# Editing a minibinder against a Dracunculus medinensis calponin-homology protein

A tryptophan on a helix, with arginine and aspartate side chains nearby, marked the binding site on the calponin-homology (CH) domain-containing protein of Dracunculus medinensis. All structures and binding effects described here were computed, not measured.

Target, possibly one domain of the protein: MQADLLIAVKVANDFKTEAQQEILKLSDKINELQKRRHSSRRNALLHWAKKIIANQYSQLDVTNFSSDWADGRALCFLFSAFFPKKIDIIGNLNAEKCVELALKTGQEVGVSVNLSVPDFVREDRPDWTIIMKYILNVYYIVSDLGKYTNM

Starting 64-residue minibinder: MERSFNELLEDALDLADRDPDADNPERQAIFAEVERRYAESQARGGGAEAARDRRLYEEFLRNL

Backbone model:
Amino acid sequence: MQADLLIAVKVANDFKTEAQQEILKLSDKINELQKRRHSSRRNALLHWAKKIIANQYSQLDVTNFSSDWADGRALCFLFSAFFPKKIDIIGNLNAEKCVELALKTGQEVGVSVNLSVPDFVREDRPDWTIIMKYILNVYYIVSDLGKYTNM
Amino acid sequence: MERSFNELLEDALDLADRDPDADNPERQAIFAEVERRYAESQARGGGAEAARDRRLYEEFLRNL
């Protein structure tokens, strides 16, 4: 009984020490990545979308891949910049209808990332990772349009 | 009131984009909070939540 307790205490202490060492390794990794001085793909994509959307509607300032996309308007204006005949932005659509319109347009133009209204309209912020993946797919689609225009 | 881990990761990325100066105290503080919450999540061990947080943390690192 006493020997079993001493073994359990040792095992618990060894586990704590290992966890502390892992924390230090992760801290060093983050510090190394922070010292890099190049623009990430995320930042480039965000600034690309921000400029295009602001050109369509100057009052809409996109600064993230979450809350600023939640009501569907940013996505609608992004699509309208490249596909004005496929999307008719009628003022005063509620967020759910606006997102439905944007996602329908995305399907029509070939976006392969499957999202739904609950991914946007929620009590908390949308997941930035899935929004960013969707917008990256849009970016690749619209970047390819000029490659096939021979007129 | 406490933001989720994924929301904290996005806030850290957004701050790093706005201010590239790694010596900024606010930037250092939010990155330290990321480290602390990730380490605590992994220390609790290998449930679905810990695996989800690892996936999110790896995505965060790819986008620094």
């Amino acid at each position: 009984m006493q020997a079993d307790l001493l073994i359990a205490v040792k095992v618990a202490n060894d586990f704590k020490t290992e966890a502390q060492q892992e924390i230090l390794k992760l801290s060093d990794k983050i510090n190394e990545l922070q010292k890099r001085r190049h623009s990430s793909r995320r930042n480039a994509l965000l600034h690309w979308a921000k400029k295009i959307i602001a050109n369509q509607y100057s009052q809409l300032d996109v600064t993230n891949f979450s809350s600023d996309w939640a009501d569907g308007r940013a996505l609608c204006f992004l699509f309208s910049a490249f596909f004005p005949k496929k999307i008719d932005i009628i003022g005063n659509l509620n967020a759910e209808k606006c997102v439905e319109l944007a996602l329908k347009t995305g399907q029509e133009v070939g976006v392969s990332v499957n999202l739904s209204v609950p991914d946007f309209v929620r009590e908390d912020r949308p997941d930035w990772t899935i929004i960013m993946k969707y917008i990256l797919n849009v970016y690749y689609i619209v970047s390819d349009l000029g490659k096939y225009t021979n007129m | 009131m406490e933001r989720s881990f994924n929301e904290l990761l996005e806030d850290a990325l957004d701050l790093a984009d706005r201010d590239p100066d790694a010596d900024n105290p606010e930037r250092q503080a939010i990155f330290a909070e990321v480290e602390r919450r990730y380490a605590e999540s992994q220390a609790r061990g290998g449930g679905a939540e810990a695996a989800r947080d690892r996936r999110l943390y790896e995505e965060f690192l790819r986008n620094l």

The binder's first helix lay against that tryptophan, target W128, and reached target R42 and R125. Each design was compared with the baseline, the best design up to that point. Edited positions always belong to the binder.

## M1P/N6R

M1P/N6R was strongly disfavored by the calculation. In the first helix, N6 had hydrogen-bonded to target D127 and W128, while terminal M1 had no stable partner. The variant could not be placed reliably, leaving the cause unresolved.

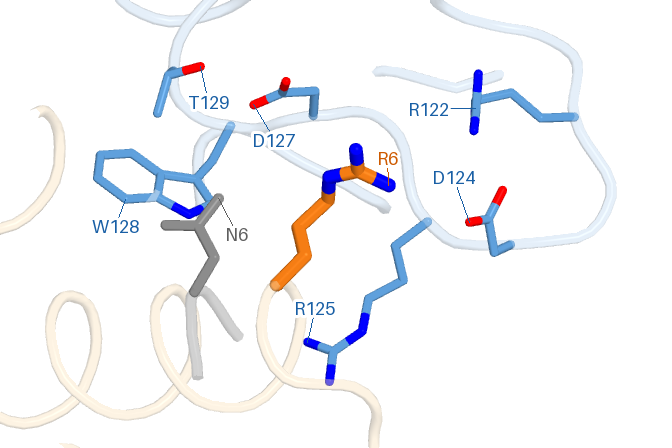
N6R near target D127 and W128, with the old side chain gray, the new one orange and target residues blue. In every panel, a dashed line is a polar contact in that particular model; some don't hold up in repeat predictions, and the text doesn't count them.

## L13W/N63Y

L13W/N63Y was expected to reduce affinity sharply. First-helix L13 had rested against target R42 and W128, and N63, in the tail, against target R42 and M132. No dependable pose emerged; the larger rings may have crowded the interface.

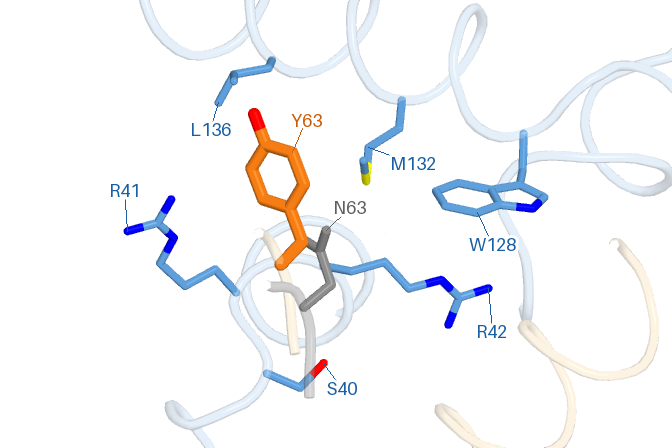
N63Y with target R42, W128 and M132.

## D14N/F60Y

D14N/F60Y was expected to be a stronger binder and became the baseline. First-helix position 14 exchanged a salt bridge with target R42 for a hydrogen bond, while third-helix position 60 still only grazed target W128. The pose shifted, and binder E7 gained a hydrogen bond to the target's R125 backbone. That adjustment may have helped, but neither edit was tested alone.

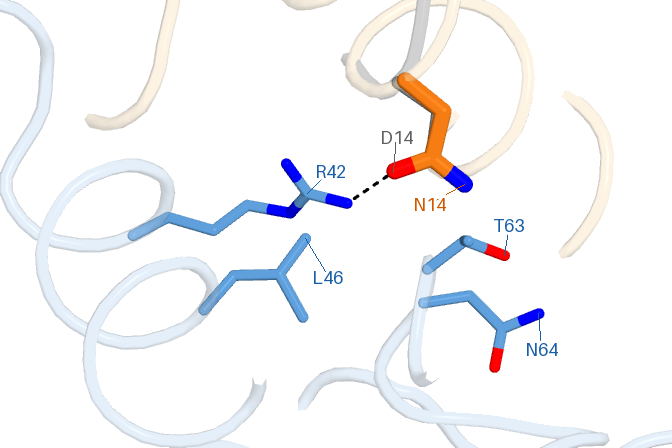
D14N beside target R42 and L46.

## N6R/L9A

The calculation heavily disfavored N6R/L9A. The edits replaced the asparagine bonded to target D127 and W128 and shortened a first-helix leucine that brushed W128. Without a trustworthy pose, their effects could not be separated.

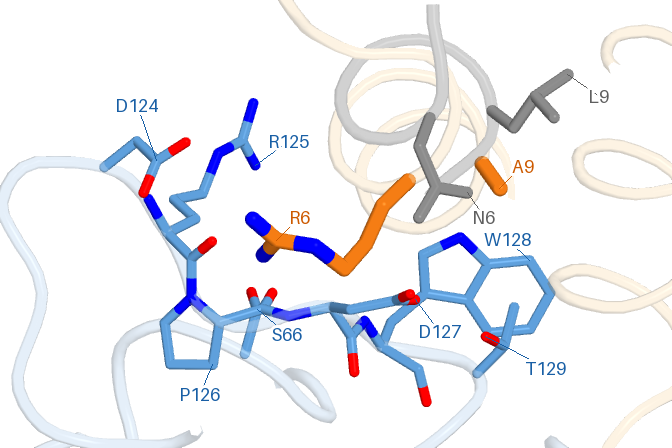
N6R/L9A laid onto the earlier pose, near target D127 and W128.

## R3W/D11Y/N14W/N63L

R3W/D11Y/N14W/N63L was expected to be a much weaker binder. R3 had skimmed target R125, D11 had formed a salt bridge with it, and N14 and N63 had hydrogen-bonded to target R42. No reliable complex was obtained, perhaps because bulky, largely nonpolar groups suited these arginines poorly.

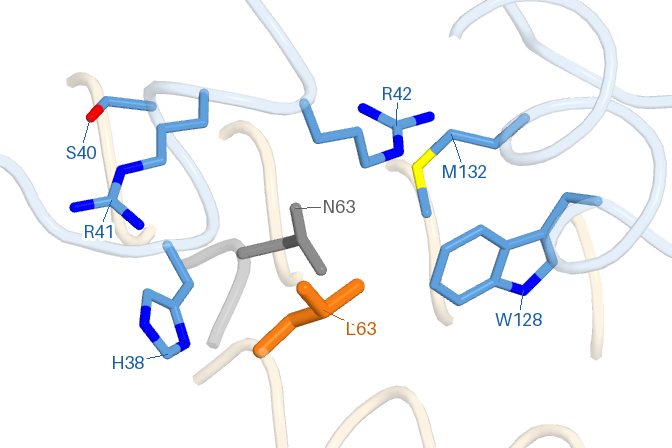
N63L near target R41, R42 and M132.

## D11E/L13A/L56Q/N63A

A large loss of affinity was predicted for D11E/L13A/L56Q/N63A. In a shifted pose, E11 lost the salt bridge to target R125 despite retaining its charge, and A13 touched target R42 but no longer W128. Third-helix Q56 gained a hydrogen bond to target D127, and A63 made backbone bonds to target R41 and R42. These gains apparently did not offset the first-helix losses.

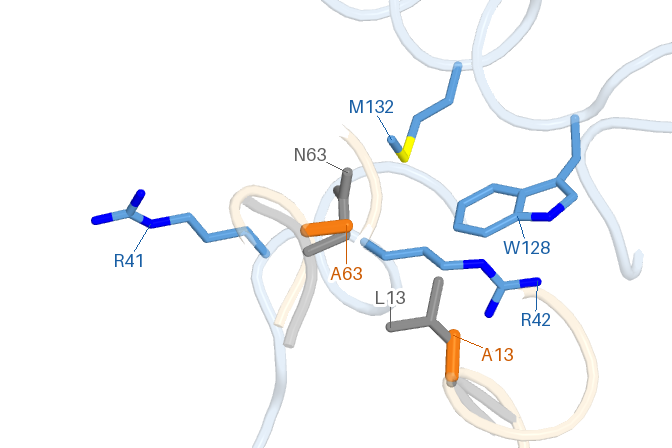
N63A and L13A near target R41, R42 and W128, with the old binder laid onto the new pose.

## N6L/A43R

N6L/A43R left predicted affinity essentially unchanged, and the baseline was retained. L6 kept the backbone hydrogen bond to target W128 and replaced side-chain hydrogen bonds with packing against target D127 and W128, suggesting that those bonds were replaceable. Second-helix position 43 had no persistent target contact before or after.

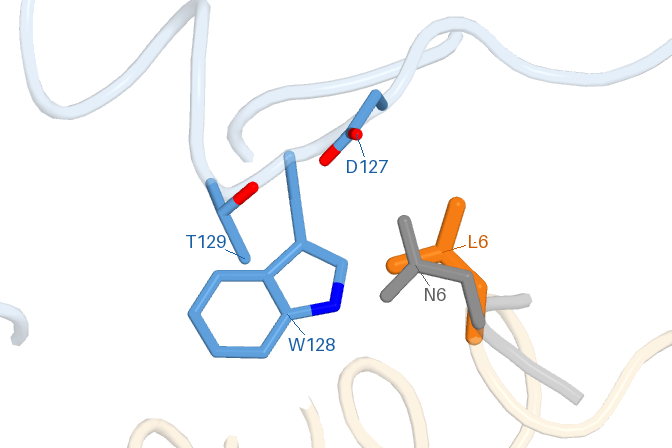
N6L beside target D127, W128 and T129.

## N14Y/D17N

N14Y/D17N was expected to weaken binding greatly. N14 had hydrogen-bonded to target R42, and D17, further along the first helix, had touched target N43 and hydrogen-bonded to H47. The variant's placement was uncertain, though tyrosine may have been too large beside the arginine.

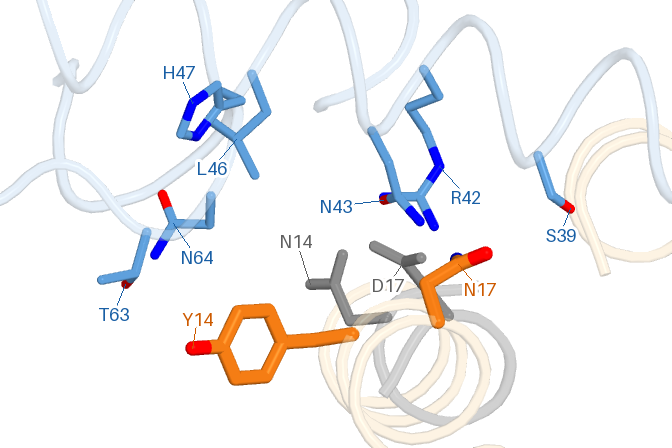
D17N and N14Y near target R42, N43 and H47.

## E10P/R52F

E10P/R52F was disfavored by a wide computed margin, with no credible pose. E10 had engaged the target's F65 backbone, S66, R125 and W128, whereas third-helix R52 had only brushed target D127. Proline removes the carboxylate and tends to break helices, making E10P the likelier cause.

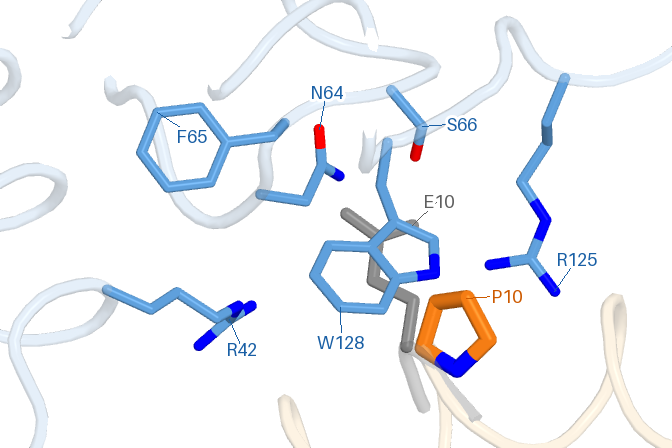
E10P laid onto the earlier pose, near target F65, S66, R125 and W128.

## M1P/E7N/D17M/N63D

M1P/E7N/D17M/N63D was expected to enhance affinity, and all four edits were carried forward. E7 had formed a salt bridge with target R125 but sat near the like charge of target D124. Neutral N7 hydrogen-bonded to both, plausibly relieving repulsion.

M17 gave up the bond to target H47, kept contact with N43 and reached hydrophobic L46. D63 made a backbone hydrogen bond to target S40 in place of the bond to R42, and P1 stayed unengaged. The pose also shifted, so no single edit could be credited.

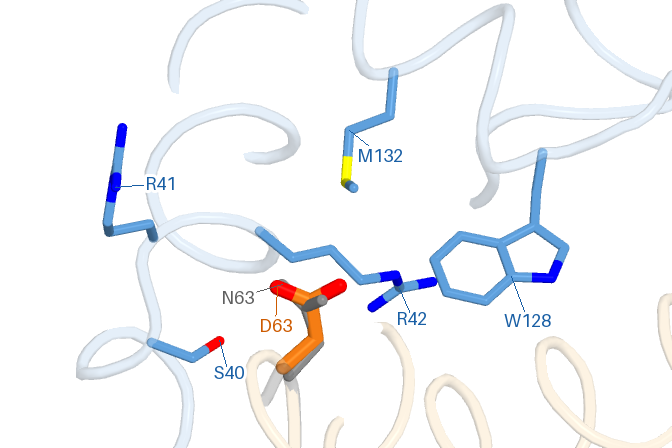
N63D with target S40, R41 and R42.

## N6R/D63P

The calculation favored N6R/D63P, which became the new baseline. R6 turned a hydrogen bond with target D127 into a salt bridge, kept its backbone bond to W128 and lay against W128 and T129. P63 relinquished the contacts with target S40 and R42.

As the pose moved, binder R52, L56 and Y60 gained contacts with target T129, W128 and H38, respectively, while binder L9 and E59 left W128. N6R had appeared in two disfavored designs, so its effect probably depended on the surrounding sequence.

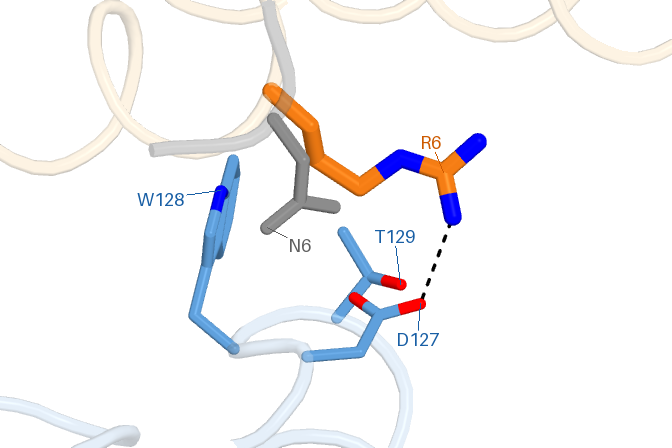
N6R beside target D127, W128 and T129.

## N14I/R52I/P63L/L64F

N14I/R52I/P63L/L64F was expected to bind far more weakly, and its position on the target was unresolved. Isoleucine could not reproduce the hydrogen bonds from N14 to target R42 or from R52 to target T129, a possible explanation. Tail residues P63 and L64 had made little or no contact.

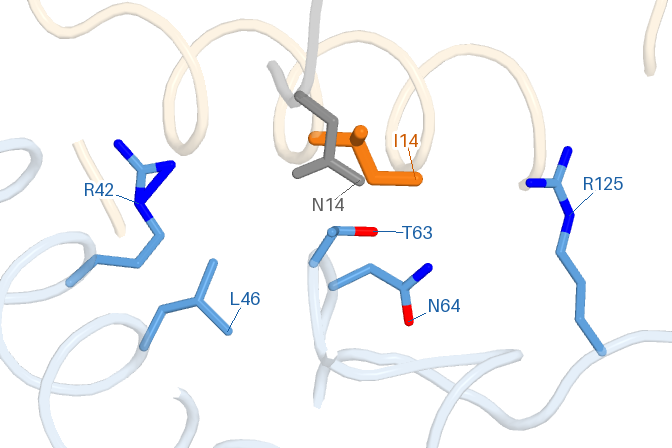
N14I near target R42 and L46.

## L13D/P63Y

L13D/P63Y lowered predicted affinity considerably. D13 formed a salt bridge with target R42 but lost leucine's contact with W128, and Y63 merely grazed target R41. The pose shifted, bringing binder R6 near the like charge of target R122 and separating binder E10 from the target's F65 backbone. The new ion pair seemed a poor substitute for hydrophobic packing.

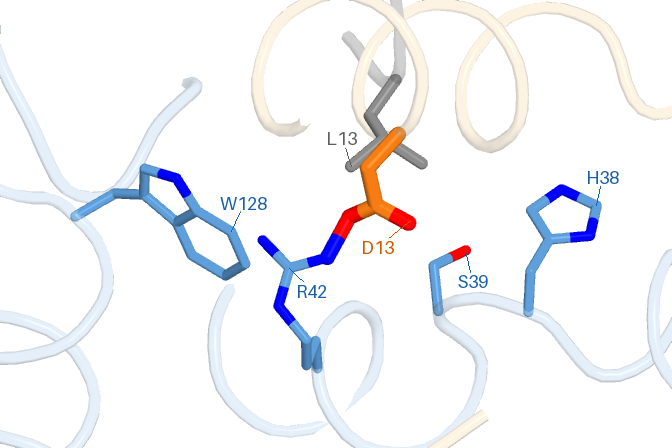
L13D with target R42 and W128.

## R6N/N7E

Restoring two starting residues with R6N/N7E was expected to give a much weaker binder. N6 held target D127 by a hydrogen bond instead of a salt bridge and lost the packing against W128 and T129. E7 regained its salt bridge to target R125 but again lay near D124. The result supported R6 and N7 as a pair, without ranking them.

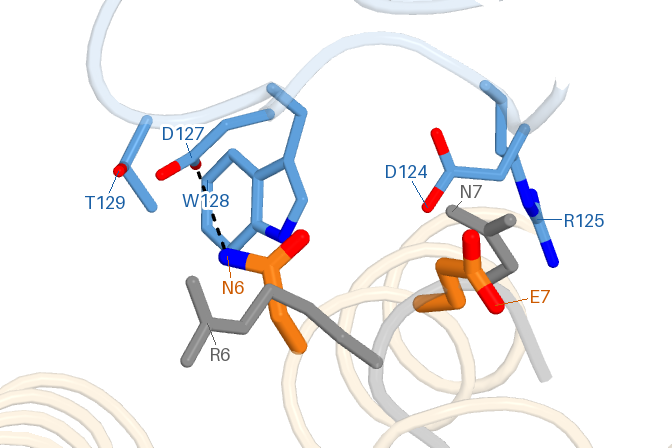
R6N/N7E near target D124, R125, D127 and W128.

## R6D/N14D/M17D/P63D

R6D/N14D/M17D/P63D was strongly disfavored in the modelling and yielded no convincing complex. Aspartate replaced the partners of target D127, R42 and L46, as well as the unengaged P63. Repulsion between binder D6 and target D127 may have contributed, as may the loss of methionine packing.

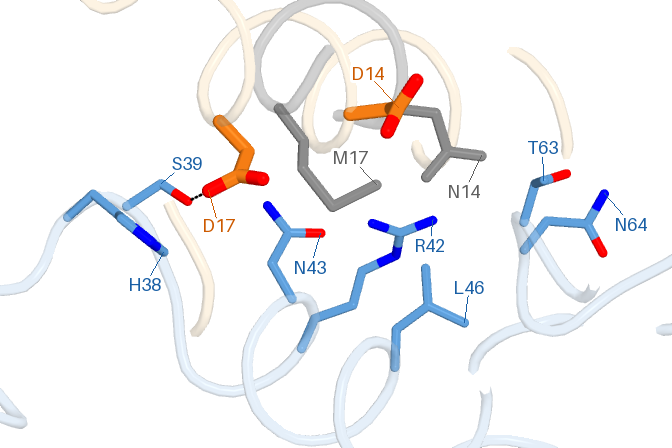
M17D and N14D near target R42, N43 and L46.

## E10G/L64G

For E10G/L64G, the calculation indicated a steep fall in affinity. G10 lost the bonds to target F65, S66 and R125 and only skimmed R42 and W128. Binder N7 also lost its hydrogen bonds to target D124 and R125. G64 gave up just a faint contact with target S39, so the missing glutamate probably mattered more.

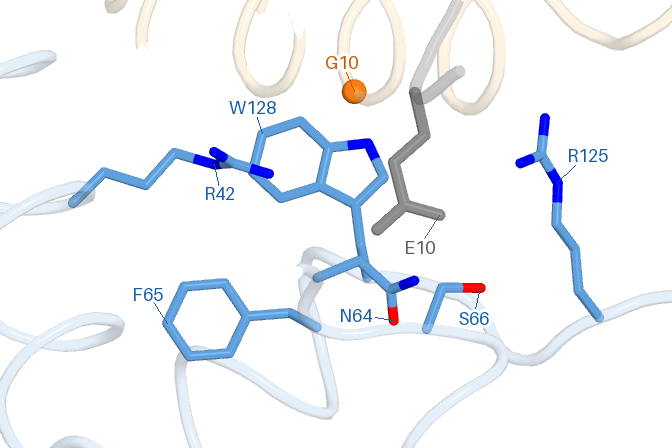
E10G with target F65, S66, R125 and W128.

## The best design and the target's preferences

The best design came from the N6R/D63P step and was expected to be a far stronger binder than the start, with a confidently modelled interface. Overall, it carried M1P/N6R/E7N/D14N/D17M/F60Y/N63P.

Final sequence: PERSFRNLLEDALNLAMRDPDADNPERQAIFAEVERRYAESQARGGGAEAARDRRLYEEYLRPL

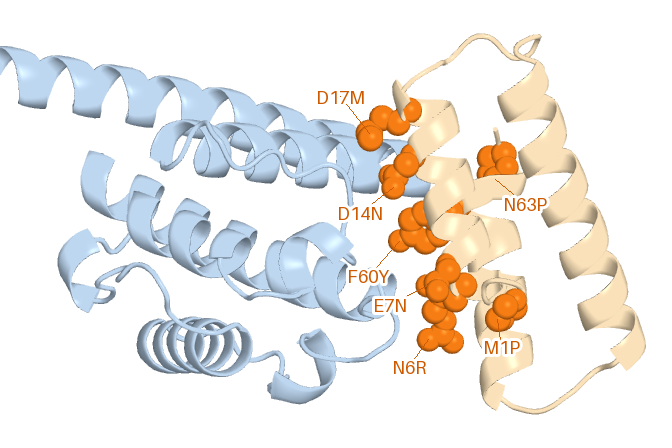
The final complex, with the target pale blue, the binder pale orange and side chains differing from the start as orange spheres.

Because edits came in groups, position-specific preferences remain inferences. The predictions favored a first helix with glutamate at 10 to link target F65, S66 and R125, leucine at 13 against target W128 and R42, and aspartate at 11 to pair with target R125. In the final context, they favored arginine at 6 opposite target D127, together with neutral asparagine at 7 beside target D124 and R125.

The favored designs also had a small polar residue at 14, asparagine, facing target R42, and the best had methionine at 17 against target L46. On the third helix, R52 hydrogen-bonded to target T129, while L56 and Y60 added packing around target W128. Position 63 needed no target contact.

The calculations argued against removing the carboxylate at 10, shrinking, enlarging or charging the leucine at 13, placing bulky groups at 14, and putting acidic side chains at 6 or 7, next to the target's aspartates.